# Reading a Nanobody Interface, Substitution by Substitution

A single glutamate, exposed on a strand of the target and ringed by binder side chains, is the most distinctive feature of this site. The target is a carboxypeptidase regulatory-like domain-containing protein from the archaeon Haloplanus, and the binder is a nanobody.

Target sequence: MRRRRLLALLGSLSLAGCTGGPGDPITSLAVNKDDTAHTVAARVVRDEQVVIEGTVTVDAEGVAELGTTPWRAGRYRVTARVDGEPALDETVRAEEWFNQLDVVVDADGSVELNRARAA

Starting nanobody: EVQLLESGGGLVQPGGSLRLSCAASGRTLSNYDMAWFRQAPGKERELVSEINSDGSTDYADSVKGRFTISRDNSKNTLYLQMNSLKPEDTAVYYCNADKRLGTINLDYWGQGTLVTVSS

A model of the two together, with the target as the first chain:
């Protein structure tokens, strides 16, 4: 219990003590901070190739997986619709490894892209 | 919007008892891990006790056997029963609610309630 709280305070996820590295795939999650369920449809294009495409319904204050793809450096364009409405169209250029590329529905209804390294 | 409101703090003699309450509003927190932290003057905030969403509990060694954490999900309220109080229990006590969403953490704090144990 106390170790779990310390890990949460450090901002790291409690992923089974794993350390991430370039061999780990990118996971794209739909994260719902809002108090009502949302349907998130997202598409990740790397250098003109669709590498993740998924649609999930995410419960209030919940998370669901959109998909995974092997890590590669490149240009990532993420588009998403929330409840059928266009909500995100962002491009990031990634030259250093990461393993999380998430579509986040905030509590105020805004939608943002989160790129992170998770353990 | 989630709000946490502590109550039940006050002045008590050594050996006395207090019951702290933390009423949550804005969302049902039954799926959250909840905790009491405390901060004495000049010291770092420390975990006192936690109760996970599955009902499991844990306590700091300094309060084991004297304090009891509990929750009533039907009232969206967290409790701390504090018995056999000692001067070293003097602190501001904070309610905390926490839920992990992938790499993102929903983390809420109350404003605190002062407990003073003095002869």
């Amino acid at each position: 219990m106390r170790r779990r709280r310390l890990l949460a305070l450090l901002g790291s996820l409690s992923l089974a003590g794993c350390t991430g590295g370039p061999g780990d795939p990118i996971t794209s999650l739909a994260v719902n901070k809002d108090d009502t369920a949302h349907t998130v449809a997202a598409r990740v294009v790397r250098d003109e190739q669709v590498v993740i495409e998924g649609t999930v319904t995410v419960d209030a204050e919940g998370v669901a997986e959109l998909g995974t793809t092997p890590w590669r450096a490149g240009r990532y364009r993420v588009t998403a619709r929330v409840d059928g409405e266009p909500a995100l169209d962002e491009t990031v250029r990634a030259e250093e490894w990461f393993n999380q590329l998430d579509v986040v529905v905030d509590a105020d209804g805004s939608v943002e892209l989160n790129r992170a390294r998770a353990a | 919007e989630v709000q946490l409101l502590e109550s039940g703090g006050g002045l008590v003699q050594p050996g006395g008892s207090l019951r702290l309450s933390c009423a949550a509003s804005g969302r049902t927190l039954s799926n959250y891990d909840m905790a009491w932290f405390r901060q004495a003057p000049g010291k770092e905030r420390e975990l006192v006790s936690e109760i996970n969403s599955d009902g499991s509990t844990d306590y700091a060694d300094s309060v084991k056997g004297r304090f009891t954490i509990s929750r009533d999900n039907s009232k969206n309220t967290l409790y701390l029963q504090m018995n056999s109080l000692k001067p070293e229990d003097t602190a501001v006590y904070y309610c905390n609610a926490d839920k992990r969403l992938g790499t993102i953490n929903l983390d809420y704090w109350g404003q605190g309630t002062l407990v003073t144990v003095s002869s």

Residues are numbered sequentially along each chain as shown, so the nanobody numbers follow no antibody scheme. Structures and outcomes alike were computed, and none of these effects has been tested at the bench.

The glutamate is the target's Glu61. In the starting model, the binder's Arg27 formed a salt bridge with it, Tyr32 hydrogen-bonded to it, and Lys99 hydrogen-bonded to its backbone. Leu101 and Leu106, from the third binding loop (CDR3), lay against it. Further along that loop, Thr103 and Ile104 met a mixed surface that included the target's Val31, Gln100, Val104 and Asn114. On another side lay the target's arginine-rich N-terminal tail, near the binder's Asp33 and Asp58.

Each mutant below was compared with the baseline, meaning the best design so far. A substitution was carried forward only if its mutant became the new baseline.

## 1. Thr103→His / Leu106→Ile

Thr103→His / Leu106→Ile left the nanobody a stronger predicted binder, and the pair became the new baseline. Both positions are in CDR3. Thr103 had packed on the target's Gln100 and Ala118 and hydrogen-bonded to Asn114. His103 kept all of that and added hydrogen bonds to Gln100 and Asp102. Ile106 held the same neighbors as Leu106, Lys33 and Glu61. The pose moved, Lys99 gained a salt bridge with Glu61, and Ile104 lost Val104. The larger polar ring of histidine probably suited this polar patch, though the two changes were not separated.

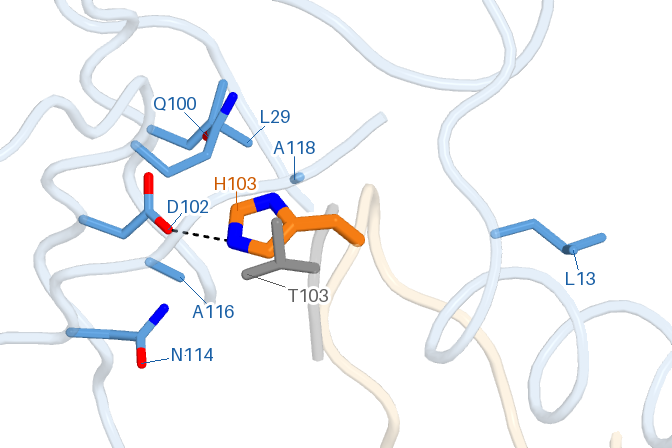
Thr103→His, with the old side chain in gray, the new one in orange and target residues including Gln100, Asp102 and Asn114 in blue. Each close-up shows one of several predicted models, with close polar atoms joined by dashes; the text follows the consensus of the predictions, so the two can differ.

## 2. Asp58→Arg

Relative to the baseline, Asp58→Arg seemed to leave predicted complex formation unaffected, so the baseline was kept. Asp58, in the second binding loop (CDR2), had only grazed the target's Met1, and Arg58 found no lasting partner. With so little contact at stake, even a reversal of charge may have mattered little.

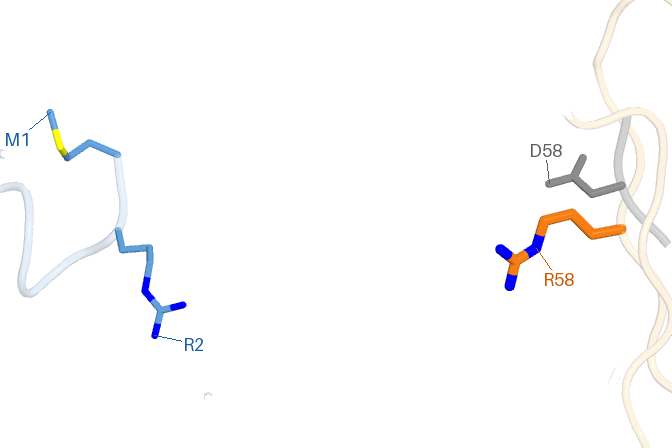
Asp58→Arg beside the target's Met1 and Arg2.

## 3. Asp33→Asn / Tyr108→Asp

With Asp33→Asn / Tyr108→Asp, the nanobody was expected to bind the target worse, and the baseline stood. In the first binding loop (CDR1), Asp33 had brushed the target's Arg3, while Tyr108 in CDR3 had no steady target contact. The mutant's model was too uncertain for its new contacts to be read. Asn33 gave up a negative charge near a basic tail, which may have contributed, but Asp108 changed at the same time and the blame cannot be divided.

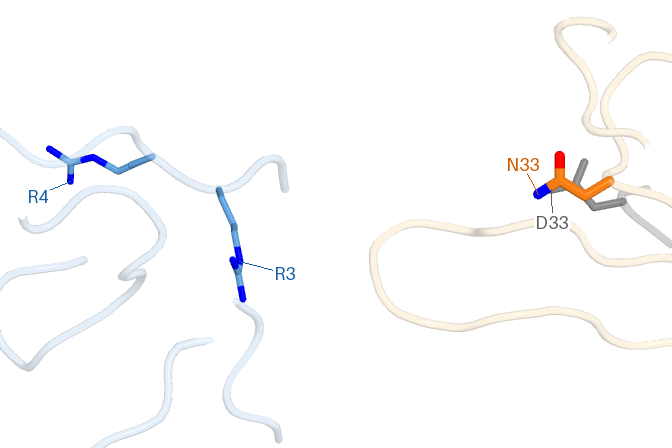
Asp33→Asn near the target's Arg3 and Arg4.

## 4. Arg27→Ile / Ile106→Leu

The mutant assessed here was Arg27→Ile / Ile106→Leu, and its predicted binding was far weaker than that of the baseline, which was retained. Arg27, in CDR1, had formed a salt bridge with the target's Glu61, hydrogen-bonded to the backbone of Lys33 and packed on Asp35. Ile106 had lain against Lys33 and Glu61. No dependable arrangement was predicted for the mutant. Isoleucine carries no charge to pair with Glu61, a plausible part of the loss, although Leu106 came with it.

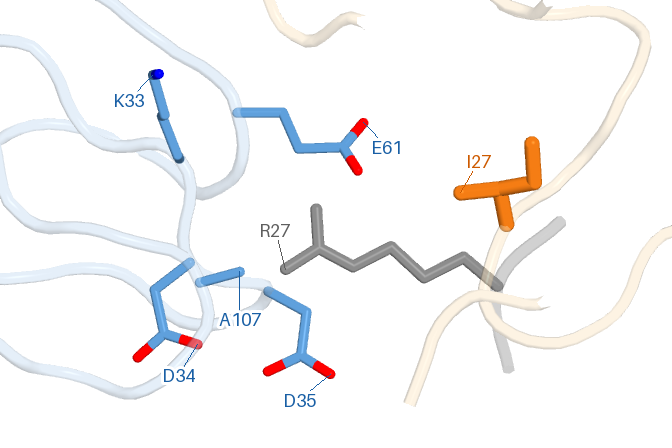
Arg27→Ile, laid onto the earlier design's pose, with the target's Lys33, Asp35 and Glu61.

## 5. Arg27→Tyr / Asp58→Tyr

Predicted affinity class for Arg27→Tyr / Asp58→Tyr: severely compromised. The baseline was unchanged. Arg27 again gave up its links to the target's Glu61, Lys33 and Asp35, while Asp58 had only a glancing contact with Met1 to lose. The model did not settle on a trustworthy pose. Tyrosine is polar and can pack, but it lacks arginine's positive charge, which may be what the acidic surroundings called for. The paired change leaves some doubt.

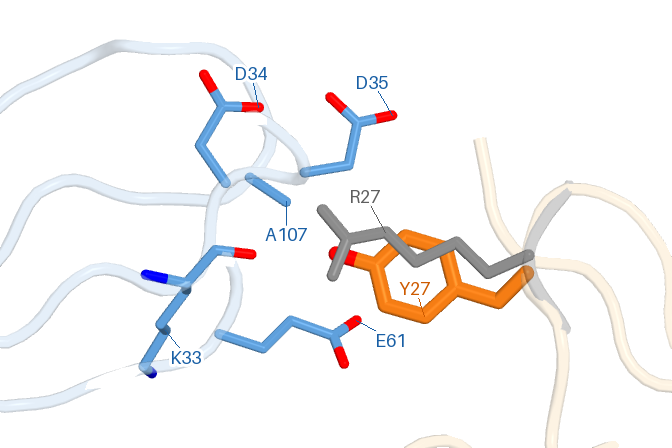
Arg27→Tyr, laid onto the earlier design's pose, with the target's Lys33, Asp35 and Glu61.

## 6. Tyr32→Pro / Ile104→Thr

Tyr32→Pro / Ile104→Thr left the nanobody a far weaker predicted binder, and the baseline was kept. Tyr32, in CDR1, had both packed on and hydrogen-bonded to the target's Glu61. Ile104, in CDR3, had packed on Asn114. The mutant's placement was too unsure to show what replaced these contacts. Proline has no side-chain hydroxyl for a hydrogen bond, and threonine is more polar than isoleucine. Either change could have done the harm.

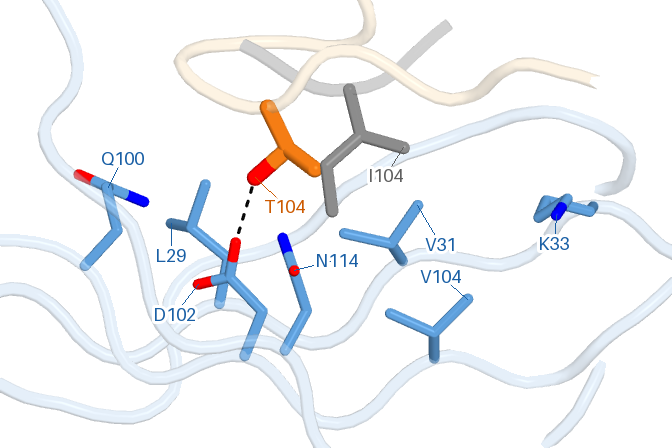
Ile104→Thr among target residues including Val31, Val104 and Asn114.

## 7. Glu50→Gln

Relative to the baseline, Glu50→Gln seemed to leave predicted complex formation about as favorable as before, so it was not carried forward. Glu50, in CDR2, had formed a salt bridge with the target's Arg4 and hydrogen-bonded to the backbone of Arg2. Gln50 made only light contact with Met1, Arg4 and Arg5. The pose shifted, and the binder's Asp98 came to pack on Arg5. The lost charge pair apparently counted for little, perhaps because contacts rearranged around it.

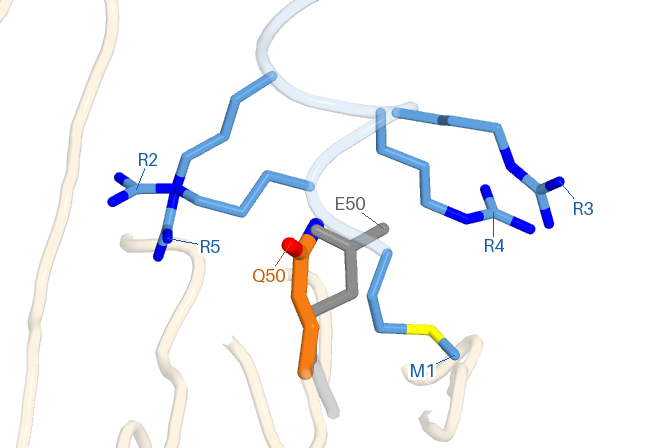
Glu50→Gln facing the target's N-terminal tail, including Arg2 and Arg4.

## 8. Tyr59→Phe / Asn105→Tyr

With Tyr59→Phe / Asn105→Tyr, the nanobody was expected to bind the target no differently, and the baseline stayed in place. Residue 59, just beyond CDR2, touched the target's Met1 only lightly before and after. In CDR3, Asn105 had skimmed Lys33, whereas Tyr105 packed on Arg4. The pose moved as well, bringing Arg27 against Asp34. The larger aromatic ring did gain a neighbor, but the contacts do not show why this brought no predicted benefit.

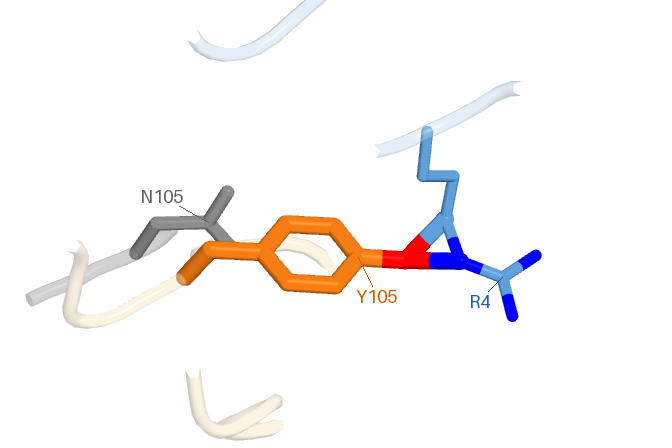
Asn105→Tyr and the target's Arg4.

## 9. Arg27→Leu / Ile104→Met

The mutant assessed here was Arg27→Leu / Ile104→Met, and its predicted binding was far weaker than that of the baseline, which stood. Arg27 had the same target partners as before: Glu61, the backbone of Lys33, and Asp35. Ile104 had packed on Asn114. Once more no reliable pose emerged. Leucine, like isoleucine and tyrosine, cannot supply the positive charge, which fits the earlier results at position 27. Methionine's share remains unknown.

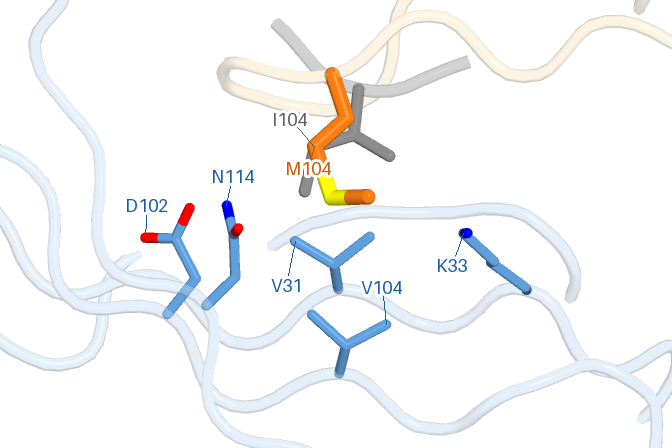
Ile104→Met among target residues including Val31, Val104 and Asn114.

## 10. Tyr108→Phe

Predicted affinity class for Tyr108→Phe: greatly improved. This mutant became the new baseline. Tyr108, late in CDR3, had no steady target contact, while Phe108 packed on the target's Ala107. The pose shifted: the backbone of Asn105 gained a hydrogen bond to Lys33, but Leu101 lost Val31, Lys33 and Gly62. Phenylalanine is tyrosine without the polar hydroxyl, so it probably sits more comfortably against a small nonpolar alanine. This was a single substitution, so the gain belongs to it, though one new packing contact hardly accounts for its size.

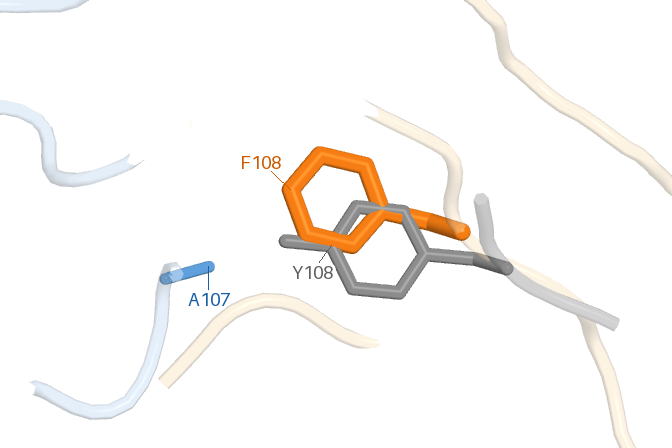
Tyr108→Phe and the target's Ala107.

## 11. Gly102→Ala / Ile104→Leu

Gly102→Ala / Ile104→Leu left the nanobody a stronger predicted binder, and both changes were carried forward. Gly102, in CDR3, had made no steady target contact, while Ala102 packed on the target's Val63. Leu104 kept Ile104's contacts with Val31 and Asn114 but lost Asp102. With a shift in pose, Leu101 regained Val31, Lys33 and Gly62, while Leu47 let go of Arg4. Alanine's small nonpolar side chain plausibly helped beside valine, but the pair was not tested apart.

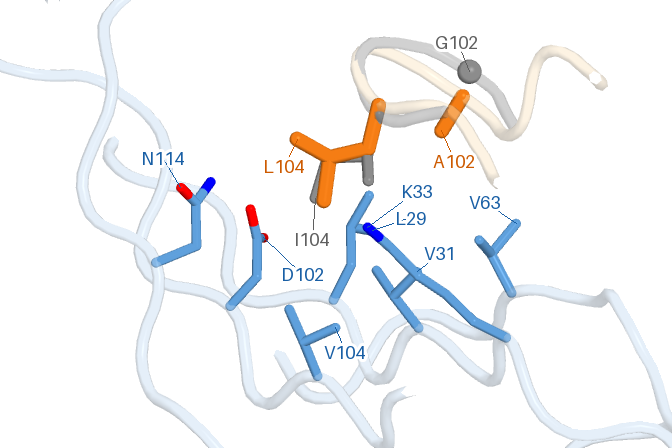
Gly102→Ala and Ile104→Leu with target residues including Val31, Val63 and Asn114.

## 12. Leu104→Val / Ile106→Leu

Relative to the baseline, Leu104→Val / Ile106→Leu seemed to disfavor predicted complex formation strongly, and neither change was kept. Val104 still packed on the target's Val31 but lost Asn114. Leu106 held the same partners as Ile106, Lys33 and Glu61. Nearby, Leu101 lost Gly62 and Val63. Valine is smaller than leucine and may have filled the site less well, but the effects of the two changes cannot be separated.

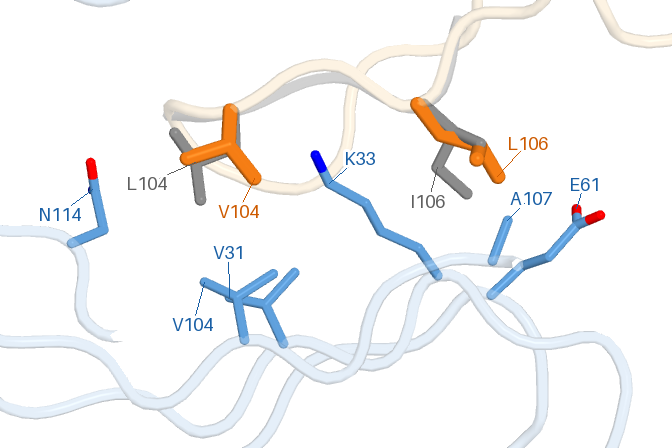
Leu104→Val and Ile106→Leu with target residues including Val31, Lys33, Glu61 and Asn114.

## 13. Asp98→Glu

With Asp98→Glu, the nanobody was expected to bind the target worse, and the baseline was retained. Neither side chain, at the start of CDR3, had a steady contact with the target. The one recorded change was a gain, a hydrogen bond from Asp58 to the backbone of Met1. The contacts therefore do not explain the decline. The charge was the same, and only the length differed.

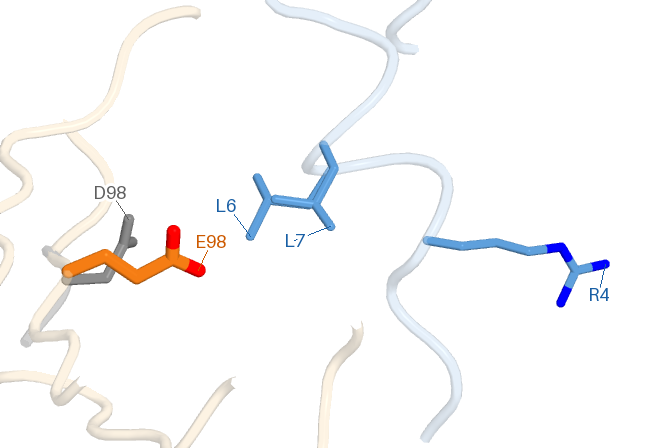
Asp98→Glu near the target's Arg4, Leu6 and Leu7.

## 14. Leu101→Thr / Ala102→Met

The mutant assessed here was Leu101→Thr / Ala102→Met, and its predicted binding was far weaker than that of the baseline, which stayed. Leu101, in CDR3, had packed on the target's Val31, Lys33, Glu61, Gly62 and Val63, and Ala102 had also touched Val63. No firm pose was predicted for the mutant. Threonine is smaller and more polar than leucine, a poor match for so much packing. Methionine's greater bulk may also have hurt.

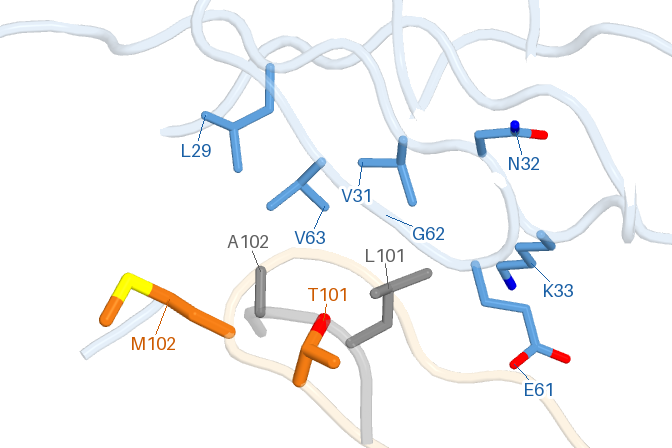
Leu101→Thr and Ala102→Met, laid onto the earlier design's pose, with target residues including Val31, Glu61 and Val63.

## 15. Lys99→Glu

Predicted affinity class for Lys99→Glu: severely compromised. The baseline did not change. Lys99, in CDR3, had formed a salt bridge with the target's Glu61. Glu99 would set a negative charge near another negative charge, and the likely repulsion offers a simple reason for the loss. The mutant's pose was not reliable enough to show where the new side chain went. As the only substitution made, it ties the loss to this position.

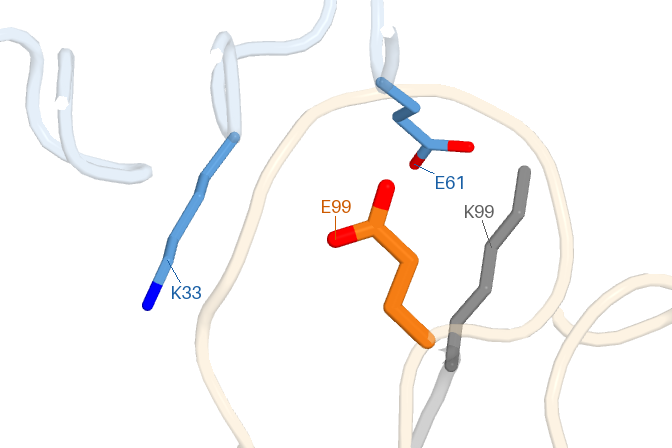
Lys99→Glu, laid onto the earlier design's pose, with the target's Lys33 and Glu61.

## 16. Ala35→Tyr

Ala35→Tyr left the nanobody an equally good predicted binder, so the baseline was kept. Neither Ala35 nor Tyr35, at the end of CDR1, had a steady contact with the target, although the pose shifted. Added bulk that reaches no partner gives little reason to expect a gain.

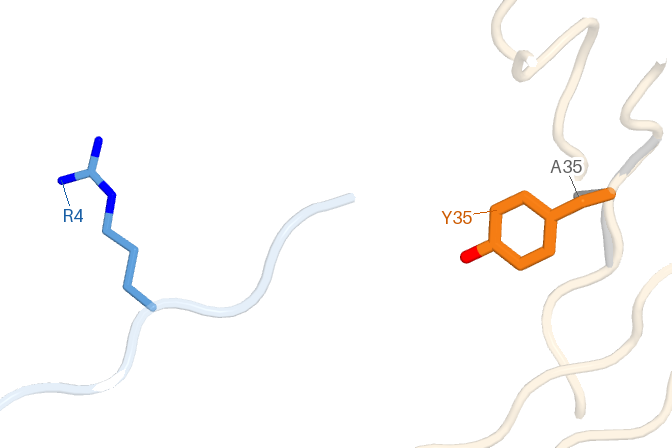
Ala35→Tyr and the target's Arg4.

## The final design

The best design overall was the mutant from section 11. It carried Thr103→His, Leu106→Ile, Tyr108→Phe, Gly102→Ala and Ile104→Leu, and was predicted to bind far better than the starting nanobody.

Final nanobody: EVQLLESGGGLVQPGGSLRLSCAASGRTLSNYDMAWFRQAPGKERELVSEINSDGSTDYADSVKGRFTISRDNSKNTLYLQMNSLKPEDTAVYYCNADKRLAHLNIDFWGQGTLVTVSS

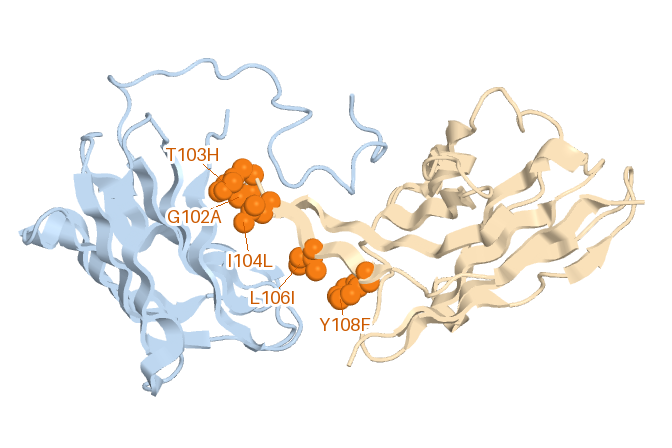
The whole final complex, with the target in pale blue, the binder in pale orange and the side chains that differ from the start as orange spheres.

## What this target wants from a binder

The predictions favor positive charge around the target's Glu61. Lys99 has the clearest support, since reversing its charge alone was severely damaging. Arg27 is likely just as important: isoleucine, tyrosine and leucine all fared far worse there, though each arrived with a second change. Tyr32 adds a hydrogen bond to the same glutamate, and its replacement by proline, also in a pair, did badly.

CDR3 should present nonpolar side chains to the strand surface around Val31 and Val63. Leu101 makes the broadest contact and is best left large and nonpolar. A small alanine suits position 102, and leucine is the favored choice at 104, where threonine, methionine and valine all appeared in failing pairs. Position 106 needs a nonpolar side chain. Isoleucine is in the final design, but leucine served in the starting one, so the preference is uncertain. At 108, phenylalanine against Ala107 has strong support from a single substitution.

Histidine at 103 suits the polar patch of Gln100, Asp102 and Asn114, though it was tested only alongside another change.

The N-terminal tail looks less rewarding: changes at Glu50 and Asp58 alone made little predicted difference. What to avoid is clearer: negative charge facing Glu61, loss of the positive charge at 27, and polar replacements in the nonpolar part of CDR3. Asp98 is also best left alone, even though its contacts do not say why.